Student: The target is a DUF4258 domain-containing protein from the Terrabacteria group: MDIKQIRNKILTGEWVLSQHARKRAGQRCVKNFEIVIAIANGEILENYPEDQRGHSCLVLGYTKDGKALHAVCGFDPCGTLVIITVYFPEPPKWKDPKTRGKDV

The starting binder is this nanobody: DVQLVESGGGLVQAGGSLRLSCAASGFTIRSSLVLWGRQAPGKGREWVSFINGEGAIIAYASSVKGRFTISRDNAKNTLYLQMNNLKPEDTALYYCAKLIDDDDSGGVSWGQGTQVTVSS

Structure prediction before any mutation:
């Protein structure tokens, strides 16, 4: 997974939310433009090459207000960026935005 | 009606400079994510630079960082791209764009573009 390719897709509008990510964004009151902002400035934290849906990765980015956001991203067969899930990294699973907690 | 009108493109020798302008209407640049993108012949569209909010966040594609500078004039509702040390690979149709934020699409509204051609 290449952050340059992910950033290009998000900034050119060639992306969609999965059903799961749409539900999570709604639960957290995260609007789509906040997801775009976060990924546009984001970095890849983890790669998941053995994901059942194909290769995916975890992107860390920050919303307009500076809140850390995690997005799990992949590509569909057409090259569209798919946001698989979104959430705010919080204890105990995440010690800080970049560091997993011990019992993760 | 959101409108974005680019200008300032042209033919320039490698190593030269150009300044692109994008006049916006139908929205306020100050409160929006606005960006420059480009499309070289036979290639897909790629982002170049964006500016978000009241100048709080500015970013550049790695291929242009240190050579290009995005800016805006909120009083004129106009976005700029200062392009220095131009290279032949910068040849492209340059677009300005606005992140659509009045619905939940996550889409981008693009201008018509202005041509930049860099001769070697």
């Amino acid at each position: 997974m290449d952050i340059k390719q992910i950033r290009n897709k998000i900034l050119t509008g060639e992306w969609v939310l999965s059903q799961h990510a749409r539900k999570r964004a709604g639960q957290r009151c995260v609007k789509n433009f906040e997801i775009v902002i976060a990924i546009a400035n984001g970095e890849i934290l983890e790669n998941y090459p053995e994901d059942q849906r194909g290769h995916s990765c975890l992107v860390l980015g920050y919303t307009k207000d500076g809140k850390a956001l995690h997005a799990v991203c992949g590509f569909d067969p057409c090259g569209t960026l798919v946001i698989i899930t979104v959430y705010f990294p919080e204890p105990p699973k995440w010690k800080d935005p970049k560091t997993r907690g011990k019992d993760v | 009606d959101v409108q974005l009108v680019e200008s300032g493109g042209g033919l320039v020798q490698a190593g030269g400079s150009l300044r692109l302008s994008c006049a916006a209407s139908g929205f306020t640049i100050r409160s929006s994510l606005v960006l420059w993108g480009r499309q070289a012949p036979g290639k897909g569209r790629e982002w170049v630079s964006f500016i978000n909010g009241e100048g709080a966040i500015i970013a550049y594609a790695s291929s242009v960082k240190g050579r290009f500078t995005i800016s805006r004039d909120n009083a004129k509702n106009t976005l700029y791209l200062q392009m220095n040390n131009l290279k032949p690979e910068d040849t492209a149709l340059y677009y300005c764009a606005k992140l659509i934020d009045d619905d939940d699409s996550g889409g981008v509204s693009w201008g018509q573009g202005t041509q930049v051609t860099v001769s070697s």

Where do they meet?

Tutor: On a mostly helical patch. Numbering each chain sequentially, the binder's framework Trp47 rests against target Arg7, Asn8 and Leu11, and Trp110 against target Thr12. Phe50 in CDR2 covers target Leu11 and Ala40, while CDR3 reaches target Trp15, Asn32, Phe33 and Val36. All structures and effects on binding here are computed predictions, not measurements.

Student: What does Gly106→Lys do in CDR3?

Tutor: It comes out behind in the prediction. The glycine's backbone hydrogen-bonds to target Trp15, but the variant cannot be placed reliably, so the cause is uncertain.

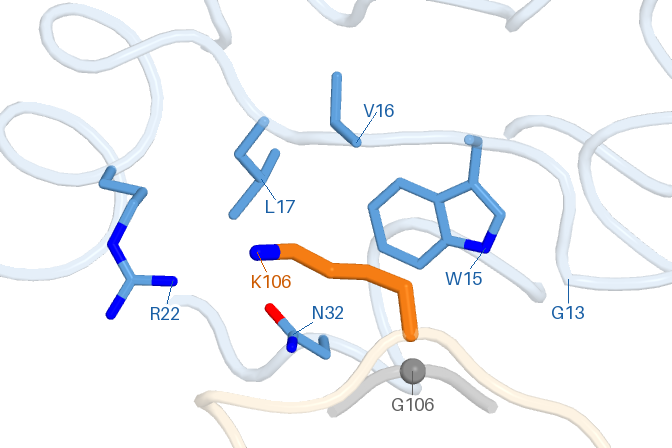
Gly106→Lys near target Trp15 and Asn32, with the old residue gray, the new one orange and target residues blue. These views use one predicted model apiece and draw its polar contacts as dashes; the text counts only contacts that most of the models share.

Student: And Asp102→Gly/Gly106→Asp?

Tutor: This also falls behind the start. Binder Asp102 has no stable contact, which suggests Gly106 matters more, but the docking is unsettled and neither mutation is isolated.

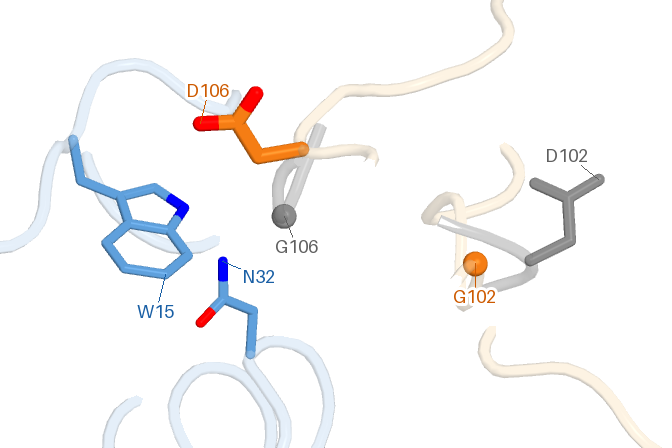
Asp102→Gly/Gly106→Asp overlaid on the baseline pose, near target Trp15 and Asn32.

Student: What about Leu33→Asp/Phe50→His/Ser105→Phe, one in each CDR?

Tutor: The prediction puts it behind, with no dependable pose. In the baseline, Leu33 grazes target Ile37, and Ser105 target Trp15 and Asn32. Making binder positions 33 and 50 more polar may suit their hydrophobic neighbors poorly.

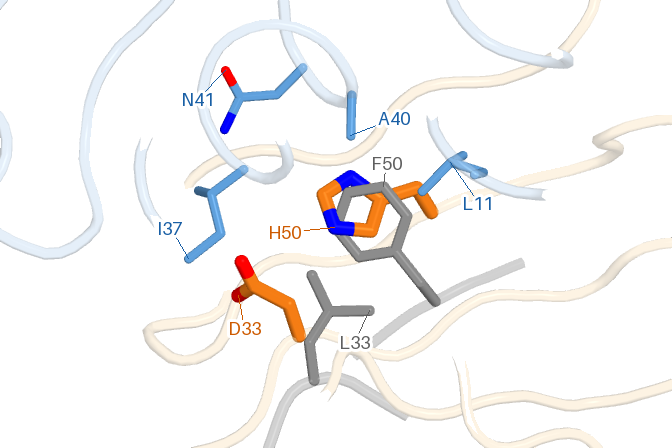
Leu33→Asp/Phe50→His near target Leu11, Ile37 and Ala40.

Student: How does Ser31→Ile/Leu99→Val/Gly106→Glu fare?

Tutor: About level, so the start remains the baseline. Ser31 in CDR1 only brushes target Lys64, while Leu99 lies against target Phe33 and Val36. The new contacts are uncertain, but replacing Gly106 evidently does not always set a variant back.

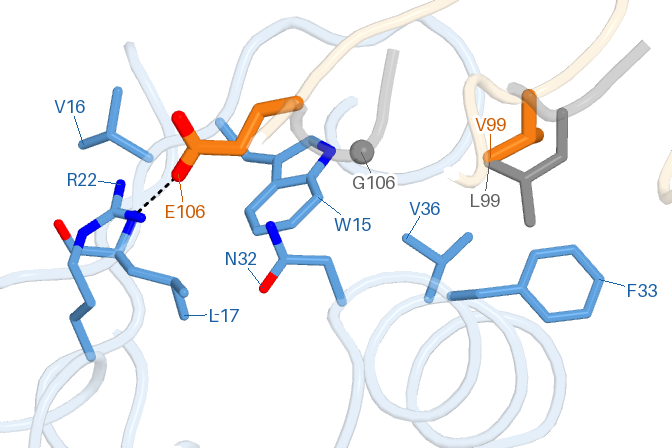
Leu99→Val/Gly106→Glu near target Trp15, Phe33 and Val36.

Student: And Leu99→Ile/Asp101→Met/Asp104→Tyr, all in CDR3?

Tutor: Level again, and not kept. Asp101 leans on target Phe33 and Asp104 hydrogen-bonds to target Asn32. Without a trustworthy pose, what their greasier replacements do is unclear.

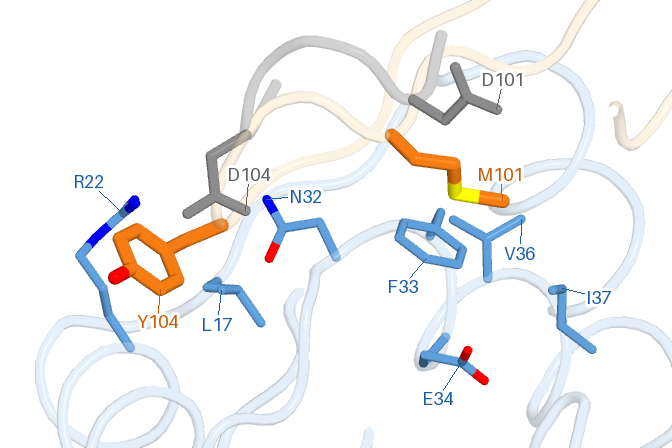
Asp101→Met/Asp104→Tyr overlaid on the baseline pose, near target Asn32 and Phe33.

Student: What happens with Phe50→Tyr/Asn52→Thr in CDR2?

Tutor: It comes out far ahead in the prediction and becomes the baseline. Tyr50 still covers target Leu11 and Ala40, and Thr52, like the asparagine, only skims target Ile37. Elsewhere, binder Leu33 settles against target Phe33 and Ile37, and binder Val108 against target Thr12. The nanobody may sit more snugly, though neither mutation can take sole credit.

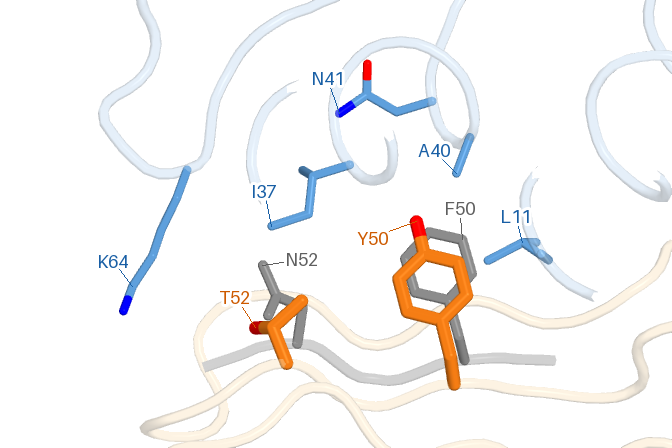
Phe50→Tyr/Asn52→Thr near target Leu11, Ile37 and Ala40.

Student: What about Asp104→Asn?

Tutor: It comes out even and is not kept. In this baseline Asp104 only grazes target Arg22 and Asn32. Asparagine still grazes the latter, so the charge seems dispensable here.

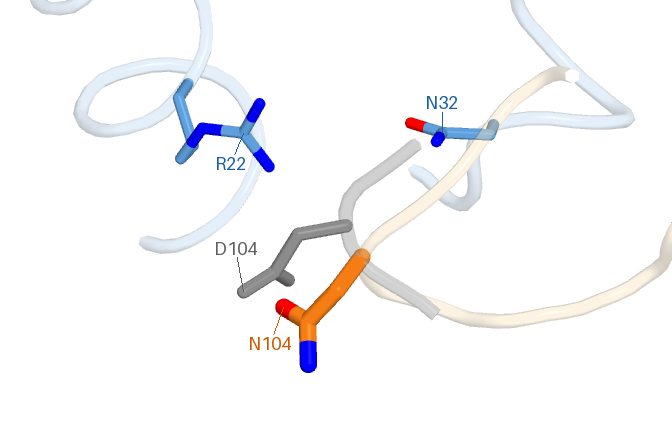
Asp104→Asn near target Arg22 and Asn32.

Student: And Val108→Ile in CDR3?

Tutor: That comes out ahead and is carried forward. Valine lies against target Thr12 and Gly13, whereas isoleucine reaches target Leu11, plausibly a better hydrophobic partner. Binder Leu99 also gains target Ile37, although binder Leu33 loses its packing and framework Arg45 its backbone hydrogen bond to target Asn8.

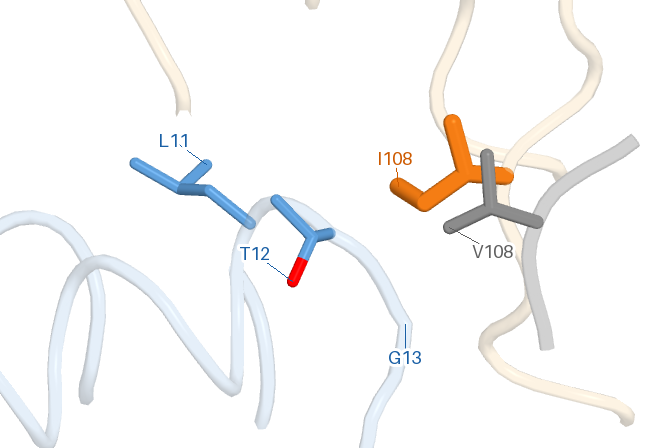
Val108→Ile near target Leu11, Thr12 and Gly13.

Student: What does Asp101→Glu do?

Tutor: The prediction is essentially unchanged, so the baseline stays. The longer side chain keeps target Phe33 and adds a salt bridge to target Lys64. An extra contact need not bring a net gain.

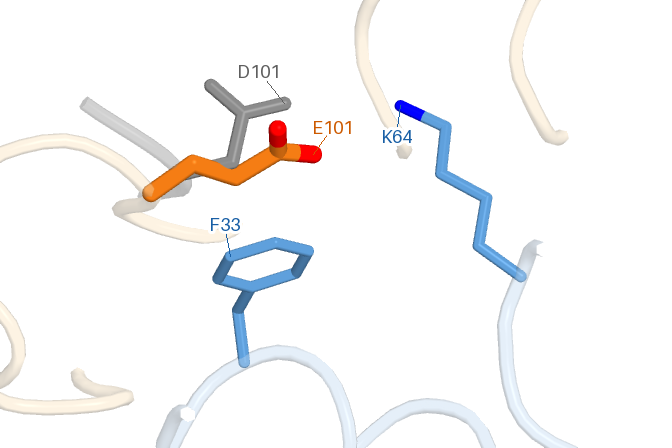
Asp101→Glu near target Phe33 and Lys64.

Student: How about Tyr50→Phe/Thr52→Phe/Asp104→Asn?

Tutor: It lands behind. In the current baseline, Tyr50 hydrogen-bonds to the backbone of target Ala40, and phenylalanine keeps only the packing. Phe52 gains contact with target Ile37 and Lys64, while Asn104 keeps its hydrogen bonds to target Asn32 but packs less. The missing hydroxyl is one plausible cause.

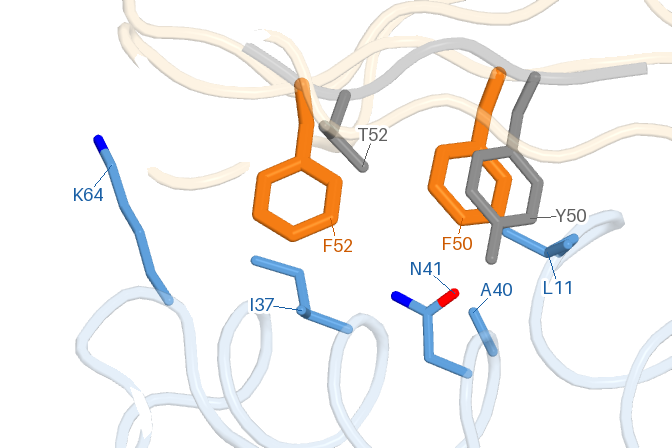
Tyr50→Phe/Thr52→Phe near target Ile37, Ala40 and Lys64.

Student: And Tyr50→Leu/Asp104→Leu/Gly106→Asp?

Tutor: Far behind, with no reliable placement. Leucine side chains cannot supply the hydrogen bonds to target Ala40 and Asn32, and position 106 acquires a charge near target Phe33 and Val36. Any of these could contribute.

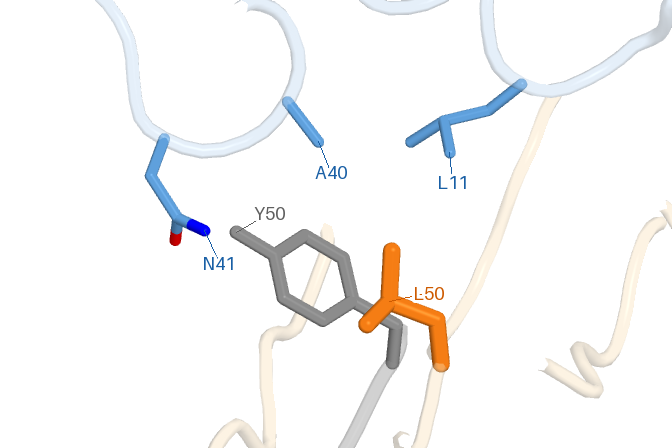
Tyr50→Leu near target Leu11, Ala40 and Asn41.

Student: What about Ser32→Tyr/Ala56→Gly/Asp101→Glu?

Tutor: This variant comes out ahead in the prediction and is the new baseline. Glu101 again pairs with target Lys64, but that mutation alone is neutral. Binder positions 32 in CDR1 and 56 in CDR2 make no lasting contact before or after, and Ile108 loses its packing against target Leu11. The contacts do not explain the gain.

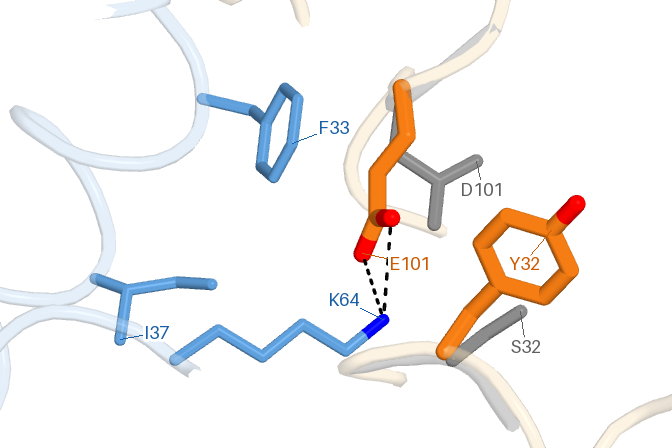
Ser32→Tyr/Asp101→Glu with target Phe33, Ile37 and Lys64.

Student: How does Leu35→Arg/Glu54→Tyr do?

Tutor: It drops far behind. Leu35 in CDR1 lightly touches target Leu11, while Glu54 in CDR2 has no regular partner. The new pose is uncertain, but a long, charged arginine probably fits badly beside that hydrophobic spot.

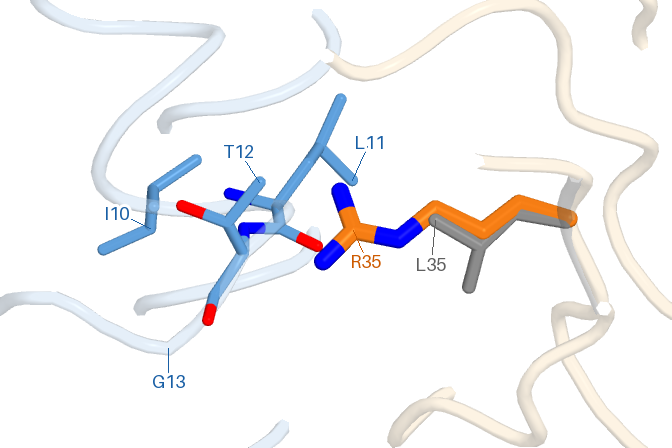
Leu35→Arg overlaid on the baseline pose, near target Leu11 and Thr12.

Student: And Leu35→Ile/Leu99→Ile?

Tutor: The pair comes out behind. Ile35 and Ile108 both gain packing against target Leu11, but Ile99 loses target Ile37 while keeping target Phe33 and Val36. Branching nearer the backbone may fit this surface less well.

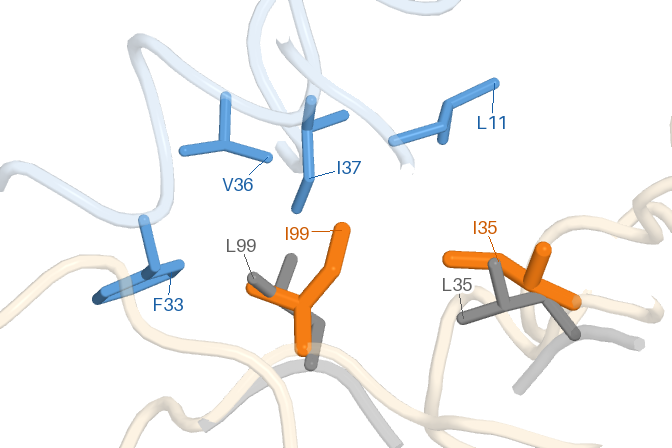
Leu35→Ile/Leu99→Ile near target Leu11, Phe33, Val36 and Ile37.

Student: What happens with Ser31→Ala/Leu99→Thr/Asp104→Asn?

Tutor: The prediction places it far behind. Binder position 31 loses a backbone hydrogen bond to target Lys64, the smaller, polar Thr99 loses target Ile37, and Asn104 lets go of target Lys31 and Asn32. Glu101's salt bridge goes too. New contacts elsewhere in CDR3 apparently do not compensate.

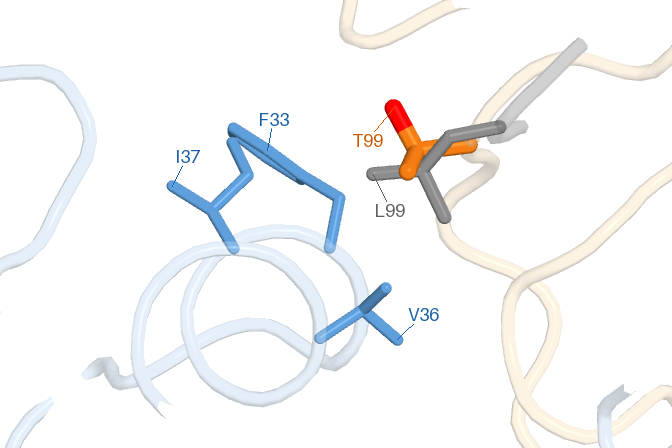
Leu99→Thr near target Phe33, Val36 and Ile37.

Student: What does Glu101→Lys do?

Tutor: It comes out far behind. Both the packing against target Phe33 and the salt bridge to target Lys64 disappear, probably because the lysines repel. Binder Ser31, Leu99 and Asp104 also lose contacts, suggesting that the disturbance spreads.

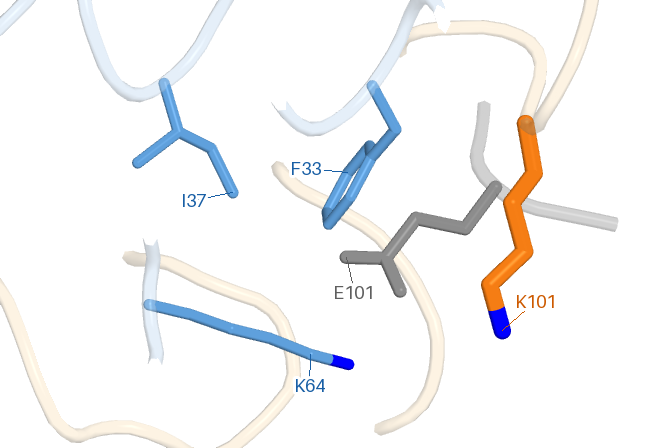
Glu101→Lys near target Phe33, Ile37 and Lys64.

Student: And Glu54→Asp/Asp104→Leu?

Tutor: This too falls far behind. Asp54 gains a salt bridge to target Lys64, but Leu104 trades its predecessor's hold on target Lys31 and Asn32 for contact with target Arg22. Binder Ser31 and Tyr50 lose hydrogen bonds, and Leu99 loses target Ile37. Removing a polar anchor may shift the whole interface.

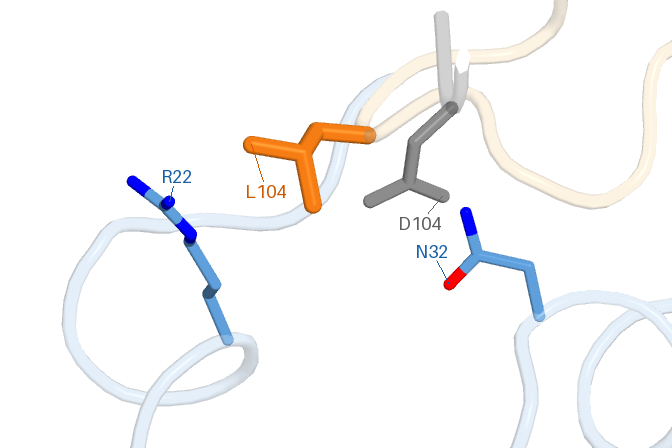
Asp104→Leu near target Arg22 and Asn32, with the baseline binder overlaid on the new pose.

Student: Which design is best overall?

Tutor: The one carrying Ser32→Tyr/Phe50→Tyr/Asn52→Thr/Ala56→Gly/Asp101→Glu/Val108→Ile, which has a confidently modelled interface and comes out far ahead of the start: DVQLVESGGGLVQAGGSLRLSCAASGFTIRSYLVLWGRQAPGKGREWVSYITGEGGIIAYASSVKGRFTISRDNAKNTLYLQMNNLKPEDTALYYCAKLIEDDDSGGISWGQGTQVTVSS

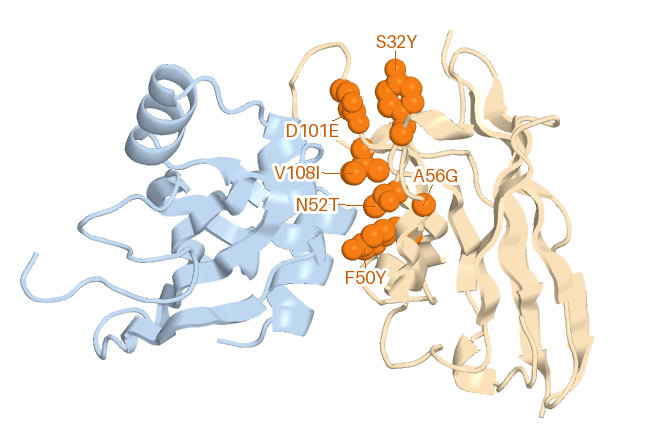
The final complex, with the target pale blue, the binder pale orange and side chains that differ from the start as orange spheres.

Student: So what does this target want from a binder?

Tutor: The predictions favor a hydrophobic center edged with polar anchors. Framework Trp47 covers target Arg7, Asn8 and Leu11, while binder Arg45 and Trp110 meet target Thr12. Tyrosine appears to suit position 50, offering a ring for target Leu11 and a hydroxyl for the backbone of target Ala40. Leucine at 99 spans target Phe33, Val36 and Ile37, and isoleucine is favored over valine at 108, although its contacts vary.

At the edge, they favor an acidic residue at 101 facing target Lys64, which binder Ser31 also holds, and a short hydrogen-bonding side chain such as aspartate at 104 for target Asn32.

The clearest things to avoid are lysine at binder position 101 or 106. Arginine at 35, leucine at 50 or 104 and threonine at 99 also look unfavorable in the predictions, though each appears only alongside other mutations.